# Editing an antibody Fv against a yeast glutaredoxin domain

The binder covered a largely acidic helical surface near the target's C-terminus, along with a neighboring loop bearing a lysine and a hydrophobic patch between them. The target was a glutaredoxin domain-containing protein from Saccharomycetaceae. All structures and binding effects here were computed, not measured in a laboratory.

Target sequence: MVSQETINRVKEMINEKEIFIASKTYCPYCFSTIKTLFEELKVPKSKALVLQLNEMDDGADIQEALFEINGQKTVPNIYINGKHIGGNSQLQDLKESGELDDLLEPIME

Starting Fv: VH: QVQLQESGPGLVKPSETLSLTCTVSGFSFSLLGQHWVRQAPGKGLEWLGVIDYDGDTDYNTPFTSRLTISVDTSKNQFSLKLSSVTAADTAVYYCARGFLLRLQHWGQGTLVTVSS VL: EIVLTQSPDFQSVTPKEKVTITCRASQSVSKSLHWYQQKPDQSPKLLIKHGSKLLSGIPSRFSGSGSGTDFTLTINSLEAEDAATYYCQQSYSSPATFGQGTKLEIK

The two are predicted to dock like this:
């Protein structure tokens, strides 16, 4: 069971920058999320906190804390402006509907 | 209240370089693209190109050899240079700003006539 | 390059009538299609983004629909101030392209 201290730390990280992504370096869906946001839509990486959980000593604790916060066990685990988006498939759905543009446009202004 | 205003000579001689400036009034840091669009008299809209916040440019295919779009962030300006102009380049030129290729904010437009 | 073909090129319309303008793309643009209004001697004004999303301050008589290759702009109960040329524009891929325009006149 993950500590309340870890949960509170993860909540702080979620709001540290405009975008938060919990990722793993070998995950194809994480590659797609990163490509969509930073290459295709040209959001500056400086607007995002991207955690590569498999490279962090506390990565498993962070992933468990995210599950406690939002119910998602998987990566990528995505927040935009403090709002939980979900994983890559939810991000791509928002892109196809034009809603992703609406979420990102204030960040780009 | 960001506003865009085109400026530059209204008459350019054939074979010379058309040069326009778009001044952005109202201070704001923006990551939106800075675009140029033109409209020949009585004709439709033609996208010329964009410069992004990182300095990357993308030009419409017919203009790749003649067009330069640049930015001067110290003056809140971006500019258009179109070399080797002919009468076919006579048009109203608009600057515009938007997210990627969607053109949200438009200047008033300025007519440039190419004539001897 | 993605070609956008509008229909009709021109329409003379009585006030309060419903007007429908179509835009057909040569390949799918998903929902990355936008509608602009250009009144005489003015710059274009964005009315609808992403096929159907009405911009703030645009009268509710304007609506848009479609996805992929076929899109429609609808003006319910046309008003005299709506006399203008209307353009569709795709932002799906570079180069950005516009339809040839649809000119609406009031009878």
């Amino acid at each position: 069971m993950v500590s309340q201290e870890t949960i509170n730390r993860v909540k702080e990280m979620i709001n540290e920058k405009e975008i938060f992504i919990a990722s793993k370096t070998y995950c194809p869906y994480c590659f797609s999320t990163i490509k969509t946001l930073f290459e295709e839509l040209k959001v500056p990486k400086s607007k995002a906190l991207v955690l590569q959980l498999n490279e962090m000593d506390d990565g498993a604790d962070i992933q468990e804390a995210l599950f406690e916060i939002n119910g998602q066990k998987t990566v990528p685990n995505i927040y935009i402006n403090g709002k939980h988006i979900g994983g890559n498939s939810q991000l791509q759905d928002l892109k196809e509907s034009g809603e992703l543009d609406d979420l990102l446009e204030p960040i780009m202004e | 209240q960001v506003q865009l205003q085109e400026s530059g000579p209204g008459l350019v001689k054939p074979s010379e370089t058309l040069s326009l400036t778009c001044t952005v009034s109202g201070f704001s840091f923006s990551l939106l693209g800075q675009h140029w669009v033109r409209q020949a008299p009585g004709k439709g809209l033609e996208w010329l190109g964009v410069i992004d916040y990182d300095g990357d440019t993308d030009y419409n295919t017919p203009f790749t050899s003649r067009l330069t779009i640049s930015v001067d962030t110290s003056k809140n300006q971006f500019s258009l240079k179109l070399s080797s102009v002919t009468a076919a380049d006579t048009a109203v030129y608009y600057c515009a700003r938007g997210f990627l290729l969607r053109l949200q904010h438009w200047g008033q437009g300025t007519l440039v006539t190419v004539s001897s | 390059e993605i070609v956008l073909t509008q229909s009709p090129d021109f329409q003379s319309v009585t006030p309060k009538e419903k007007v429908t303008i179509t835009c057909r793309a040569s390949q799918s643009v998903s929902k990355s299609l936008h509608w602009y209004q250009q009144k005489p001697d003015q710059s274009p004004k964005l009315l609808i983004k992403h096929g159907s999303k009405l911009l703030s301050g645009i009268p509710s008589r304007f609506s848009g629909s479609g996805s992929g290759t076929d899109f429609t702009l609808t003006i319910n109960s046309l008003e005299a101030e709506d006399a203008a040329t209307y353009y569709c524009q795709q932002s799906y891929s570079s180069p950005a392209t516009f339809g040839q325009g649809t000119k609406l006149e009031i009878k």

Numbering is sequential along each chain and follows no antibody scheme. At the start, heavy-chain D52, D54 and D56 surrounded target K42, while heavy-chain L31, Y53, F99 and L100 covered target L41, P44, L104 and M108. The light chain faced target E96 through D102.

## Heavy-chain D52→Y

In CDR-H2, D52 lay against target K42 and formed a salt bridge with it. Swapped into the starting design, D52→Y boosted predicted binding, and this mutant became the current lead.

The tyrosine lost the salt bridge but kept the packing, and heavy-chain D56 and L100 also settled against that lysine. With two aspartates still nearby, a ring along the lysine's aliphatic stem was probably worth more than a third charge.

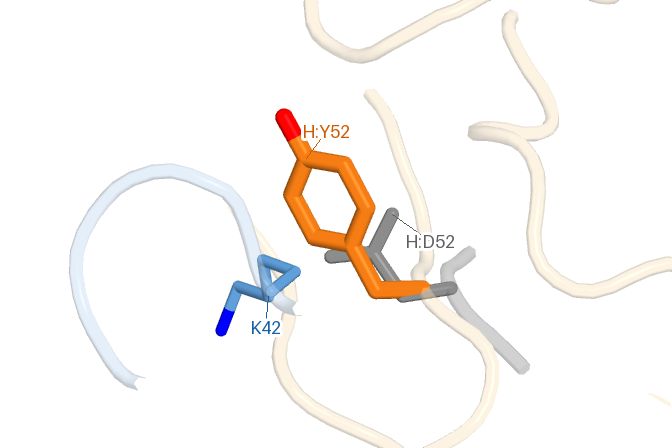
Heavy-chain D52→Y beside target K42, with the old side chain gray, the new one orange and the target blue. Dashes in these pictures mark polar contacts in a single prediction; the text counts only contacts that most of the models share.

## Heavy-chain Y53→R

Y53 rested on target K42 and P44 and hydrogen-bonded to the K42 backbone. The predicted effect of Y53→R was strongly unfavorable, and the edit was dropped.

Arginine found no stable partner, and heavy-chain D54 lost its salt bridge to target K42. The ring likely both covered the target loop and steadied its own neighbors.

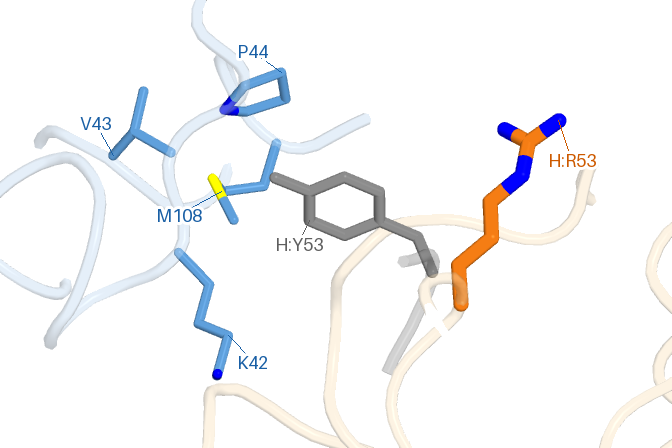
Heavy-chain Y53→R with target K42, V43, P44 and M108.

## Heavy-chain L31→A and light-chain K31→N

Heavy-chain L31 touched target P44 and M108, sharing a backbone hydrogen bond with the latter, while light-chain K31 touched target S97. This mutant was predicted to bind about as well as the current lead, which stayed.

Alanine preserved the leucine's contacts, and asparagine hydrogen-bonded to the backbone of target S97. Heavy-chain position 31 seemed to depend more on backbone placement than on bulk.

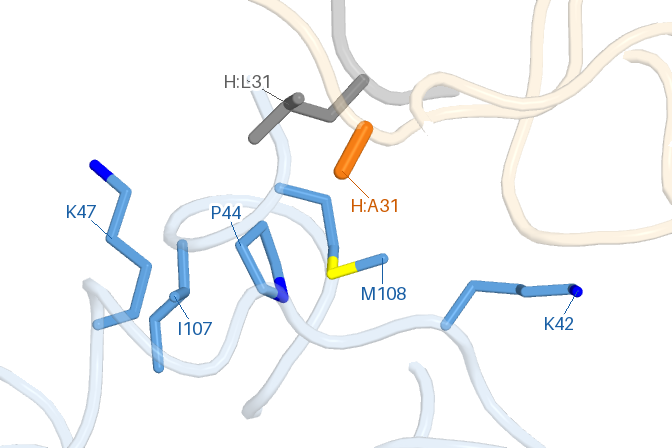
Heavy-chain L31→A near target P44, I107 and M108.

## Heavy-chain Q104→K and light-chain Y92→R

Neither Q104 in CDR-H3 nor Y92 in CDR-L3 had a lasting target contact. Relative to the current lead, computed affinity was raised, and both edits were carried forward.

The lysine formed a salt bridge with target E105, and the arginine formed one with target E96. Matching these acids plausibly explained the gain, though neither edit was tested alone.

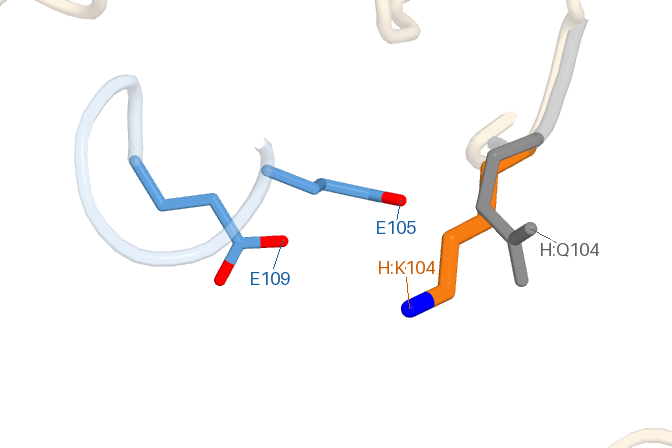
Heavy-chain Q104→K with target E105 and E109.

## Heavy-chain Y53→R and light-chain R92→G

Heavy-chain Y53 held target K42 and P44, and light-chain R92 paired with target E96. The mutant was expected to bind far less avidly than the current lead and was set aside.

Both positions disengaged, and heavy-chain D54 again lost its salt bridge. Because Y53→R had been very costly alone, the glycine's share was unclear.

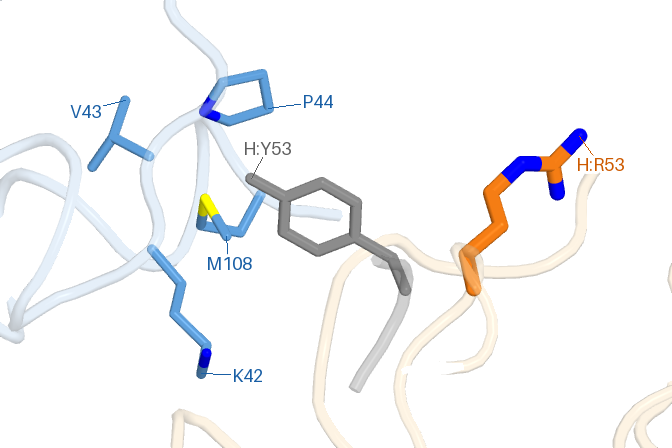
Heavy-chain Y53→R beside target K42, P44 and M108.

## Heavy-chain D54→Q and light-chain R92→Y

These residues formed salt bridges with target K42 and E96, respectively. Together the edits disfavored modelled binding, leaving the current lead in place.

Neither the glutamine nor the restored tyrosine engaged the target, and heavy-chain Y53 lost its packing against target K42. Removing two charge pairs was the likely cause.

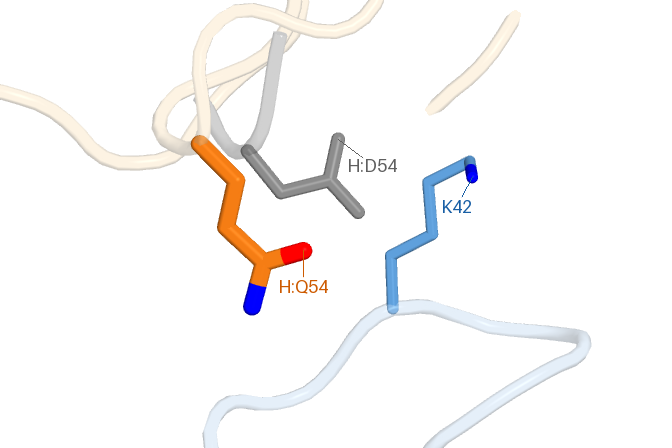
Heavy-chain D54→Q with target K42.

## Heavy-chain L32→S and R102→T

L32 lay against target M108 and E109, and R102 formed a salt bridge with target E105. Introduced into the current lead, the pair severely impaired predicted binding and was not kept.

Serine only grazed target M108, threonine made no stable contact, and heavy-chain L31 lost its backbone hydrogen bond. Light-chain K49 picked up target E105, but that apparently could not offset the lost packing and original charge pair.

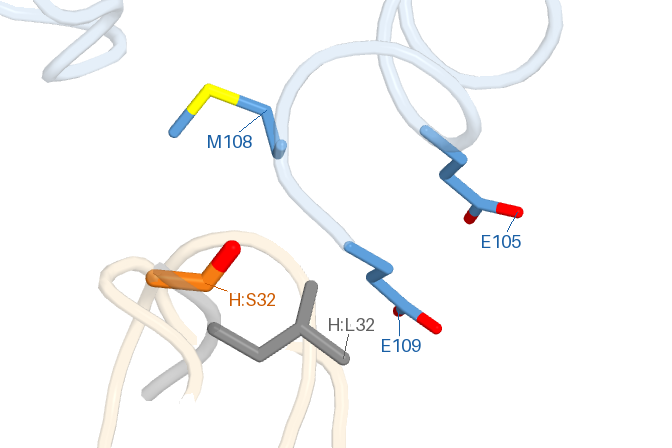
Heavy-chain L32→S with target E105, M108 and E109.

## Heavy-chain L32→H and Y53→D

L32 covered target M108 and E109, while Y53 covered target K42 and P44. The computed effect was strongly unfavorable, and both edits were dropped.

Histidine retained only target M108, aspartate had no steady partner, and the backbone bond of heavy-chain L31 disappeared again. An acid seemed no substitute for the ring, even beside a target lysine, although the histidine may have shared the blame.

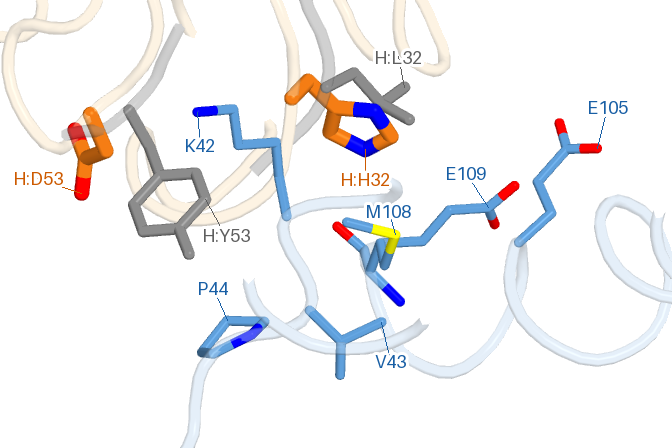
Heavy-chain L32→H and Y53→D with target K42, P44, M108 and E109.

## Heavy-chain Q34→K and light-chain K31→A

Heavy-chain Q34 had no persistent target contact, and light-chain K31 leaned on target S97. For this mutant, the interface was predicted to bind better, and it became the current lead.

The new lysine made no steady contact either, and alanine still touched target S97. Elsewhere, heavy-chain S30 reached target E109 and light-chain H50 hydrogen-bonded to target D102. The edited residues' contacts did not explain the gain, which may have been indirect.

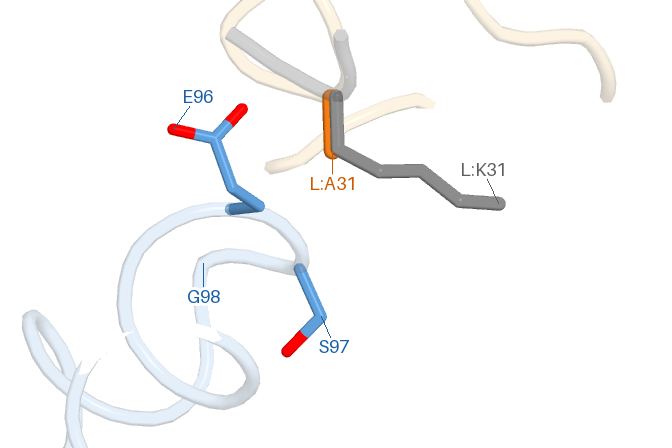
Light-chain K31→A with target E96, S97 and G98.

## Heavy-chain L31→V and L100→R

L31 touched target P44 and M108, and L100 touched target L41 and K42. Predicted affinity was neither clearly raised nor lowered, so the current lead stood.

Valine kept the same contacts, while arginine kept only target L41. Heavy-chain Y53 gave up its hydrogen bond and its contact with target M108 but gained target V43, suggesting that the ring had more than one workable seat.

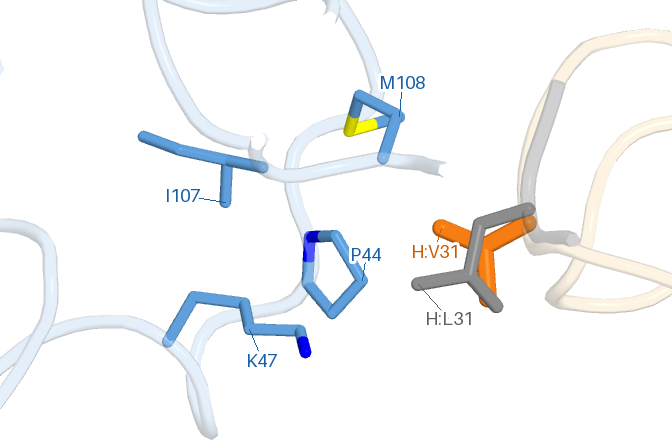
Heavy-chain L31→V with target P44, K47, I107 and M108.

## Heavy-chain F99→R and light-chain R92→H

Heavy-chain F99 sat among target L41, D101, L104, E105 and M108, and light-chain R92 paired with target E96. The mutant was expected to bind less avidly than the current lead and was not adopted.

The new arginine formed a salt bridge with target D101 and hydrogen-bonded to the backbone of target L41, but left target L104. Histidine did not hold target E96. The added polar contacts probably failed to repay the loss of aromatic packing and the light-chain salt bridge.

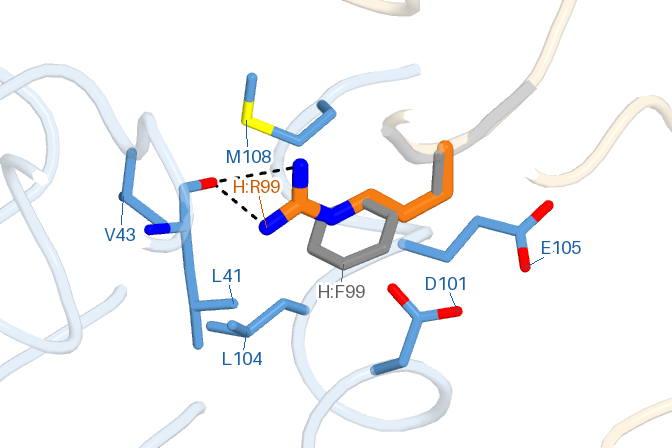
Heavy-chain F99→R among target L41, D101, L104, E105 and M108.

## Heavy-chain L32→W and D54→W

L32 rested on target M108 and E109, and D54 paired with target K42. The two tryptophans strongly disfavored predicted binding and were discarded.

Heavy-chain W32 added contact with target E105 and a hydrogen bond to target E109. Heavy-chain W54 lay on target K42, but that lysine lost both its salt bridges and its contact with heavy-chain Y52. Disrupting this cluster likely outweighed any benefit from the extra contacts.

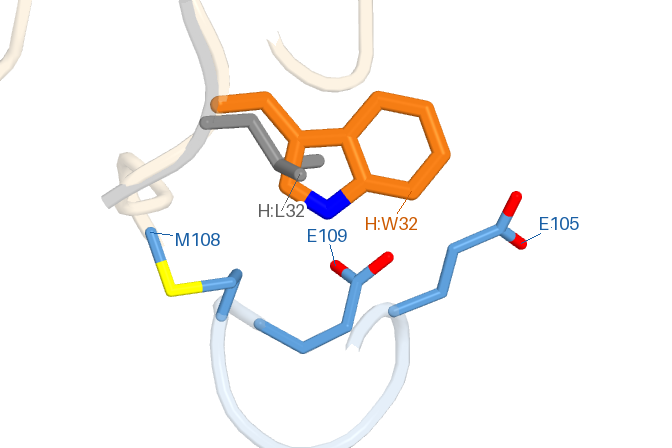
Heavy-chain L32→W with target E105, M108 and E109.

## Heavy-chain L31→D and D58→Y

L31 contacted target P44 and M108, whereas D58 had no stable target partner. Placed in the current lead, the edits left predicted binding about the same and were not retained.

Aspartate kept the packing and backbone bond, and tyrosine merely brushed target K42. Heavy-chain Y53 again traded contacts for target V43, and heavy-chain K104 lost its bridge to target E105, hinting that this bridge was dispensable here.

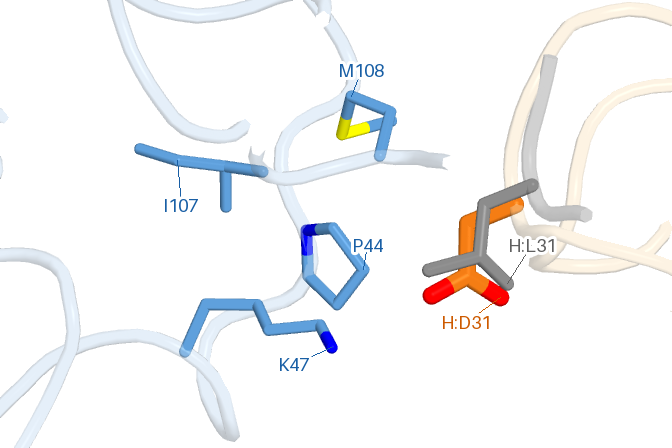
Heavy-chain L31→D with target P44, K47, I107 and M108.

## Heavy-chain L32→V and D54→R

L32 spanned target M108 and E109, and D54 formed a salt bridge with target K42. The modelled effect was unfavorable, and the current lead was unchanged.

Valine reached only target M108. Arginine hydrogen-bonded to the backbone of target F38 and V43, while light-chain H50 lost its hydrogen bonds. Reversing a charge beside the target lysine and shortening the leucine may both have contributed.

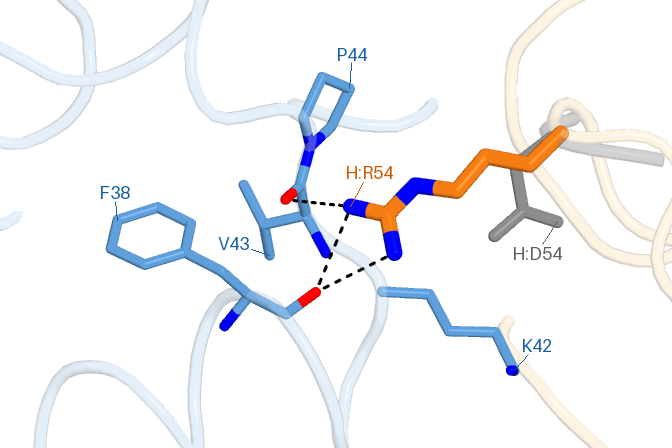
Heavy-chain D54→R with target F38, K42, V43 and P44.

## Heavy-chain L31→D and light-chain S93→R

Heavy-chain L31 lay on target P44 and M108, while light-chain S93 had no regular target contact. This mutant was predicted to bind much like the current lead and did not replace it.

Aspartate again preserved the local contacts, and heavy-chain Y53 changed partners as before. The arginine found no partner, suggesting that added positive charge was not enough in itself.

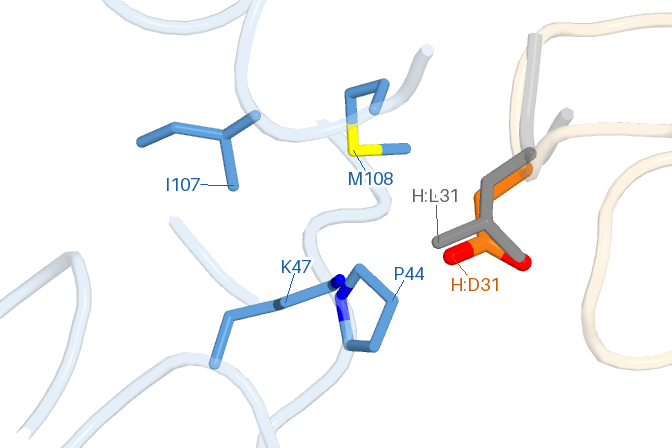
Heavy-chain L31→D near target P44 and M108.

## Light-chain S32→A

S32 in CDR-L1 made no sustained contact with the target. S32→A had an essentially neutral influence on computed binding and was not carried forward.

Alanine also stayed unengaged. Light-chain H50 lost its hydrogen bond to target D102, so that bond probably contributed little.

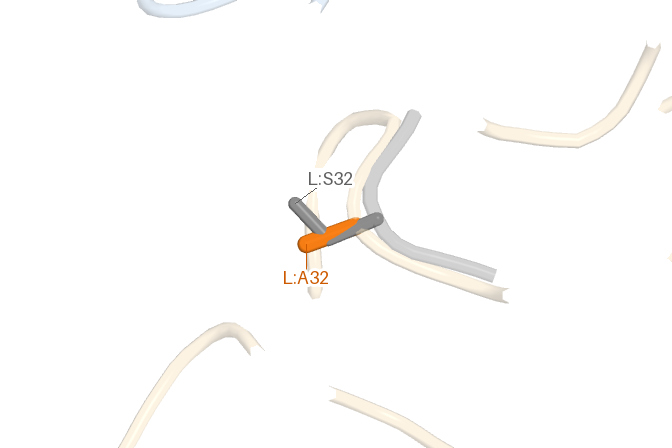
Light-chain S32→A, with no target residue near enough to draw.

## Heavy-chain Q34→K, D52→Y and Q104→K with light-chain K31→A and Y92→R

The best design overall combined these five edits. It was predicted to bind far better than the starting Fv, and its interface was modelled with confidence.

Final Fv: VH: QVQLQESGPGLVKPSETLSLTCTVSGFSFSLLGKHWVRQAPGKGLEWLGVIYYDGDTDYNTPFTSRLTISVDTSKNQFSLKLSSVTAADTAVYYCARGFLLRLKHWGQGTLVTVSS VL: EIVLTQSPDFQSVTPKEKVTITCRASQSVSASLHWYQQKPDQSPKLLIKHGSKLLSGIPSRFSGSGSGTDFTLTINSLEAEDAATYYCQQSRSSPATFGQGTKLEIK

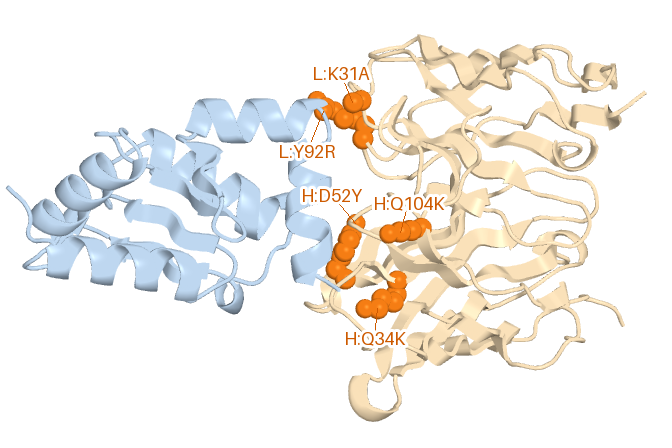
The final complex, with the target pale blue, the binder pale orange and the changed side chains as orange spheres.

## What the predictions favored on this surface

Around target K42, the predictions favored rings and acids together: tyrosines at heavy-chain 52 and 53, and aspartates at 54 and 56. Every mutant that replaced heavy-chain Y53 or D54 fared worse, though only Y53 was changed alone. Its packing appeared to matter more than its hydrogen bond.

On the patch around target M108, the preferred designs kept heavy-chain F99 and L32, an aromatic and a medium-sized aliphatic side chain, although that evidence came from paired edits. Heavy-chain position 31 tolerated alanine, valine and aspartate, each preserving the backbone bond to target M108.

Along the acidic stretch, the predictions favored basic residues within reach of a partner: light-chain R92 for target E96, and heavy-chain R102 and perhaps K104 for target E105. Light-chain K49 and K53 paired with target D102 but were never varied. The changes to avoid were those that traded away the central rings, replaced heavy-chain L32, or stripped the remaining acids from around target K42, even when new contacts appeared in return.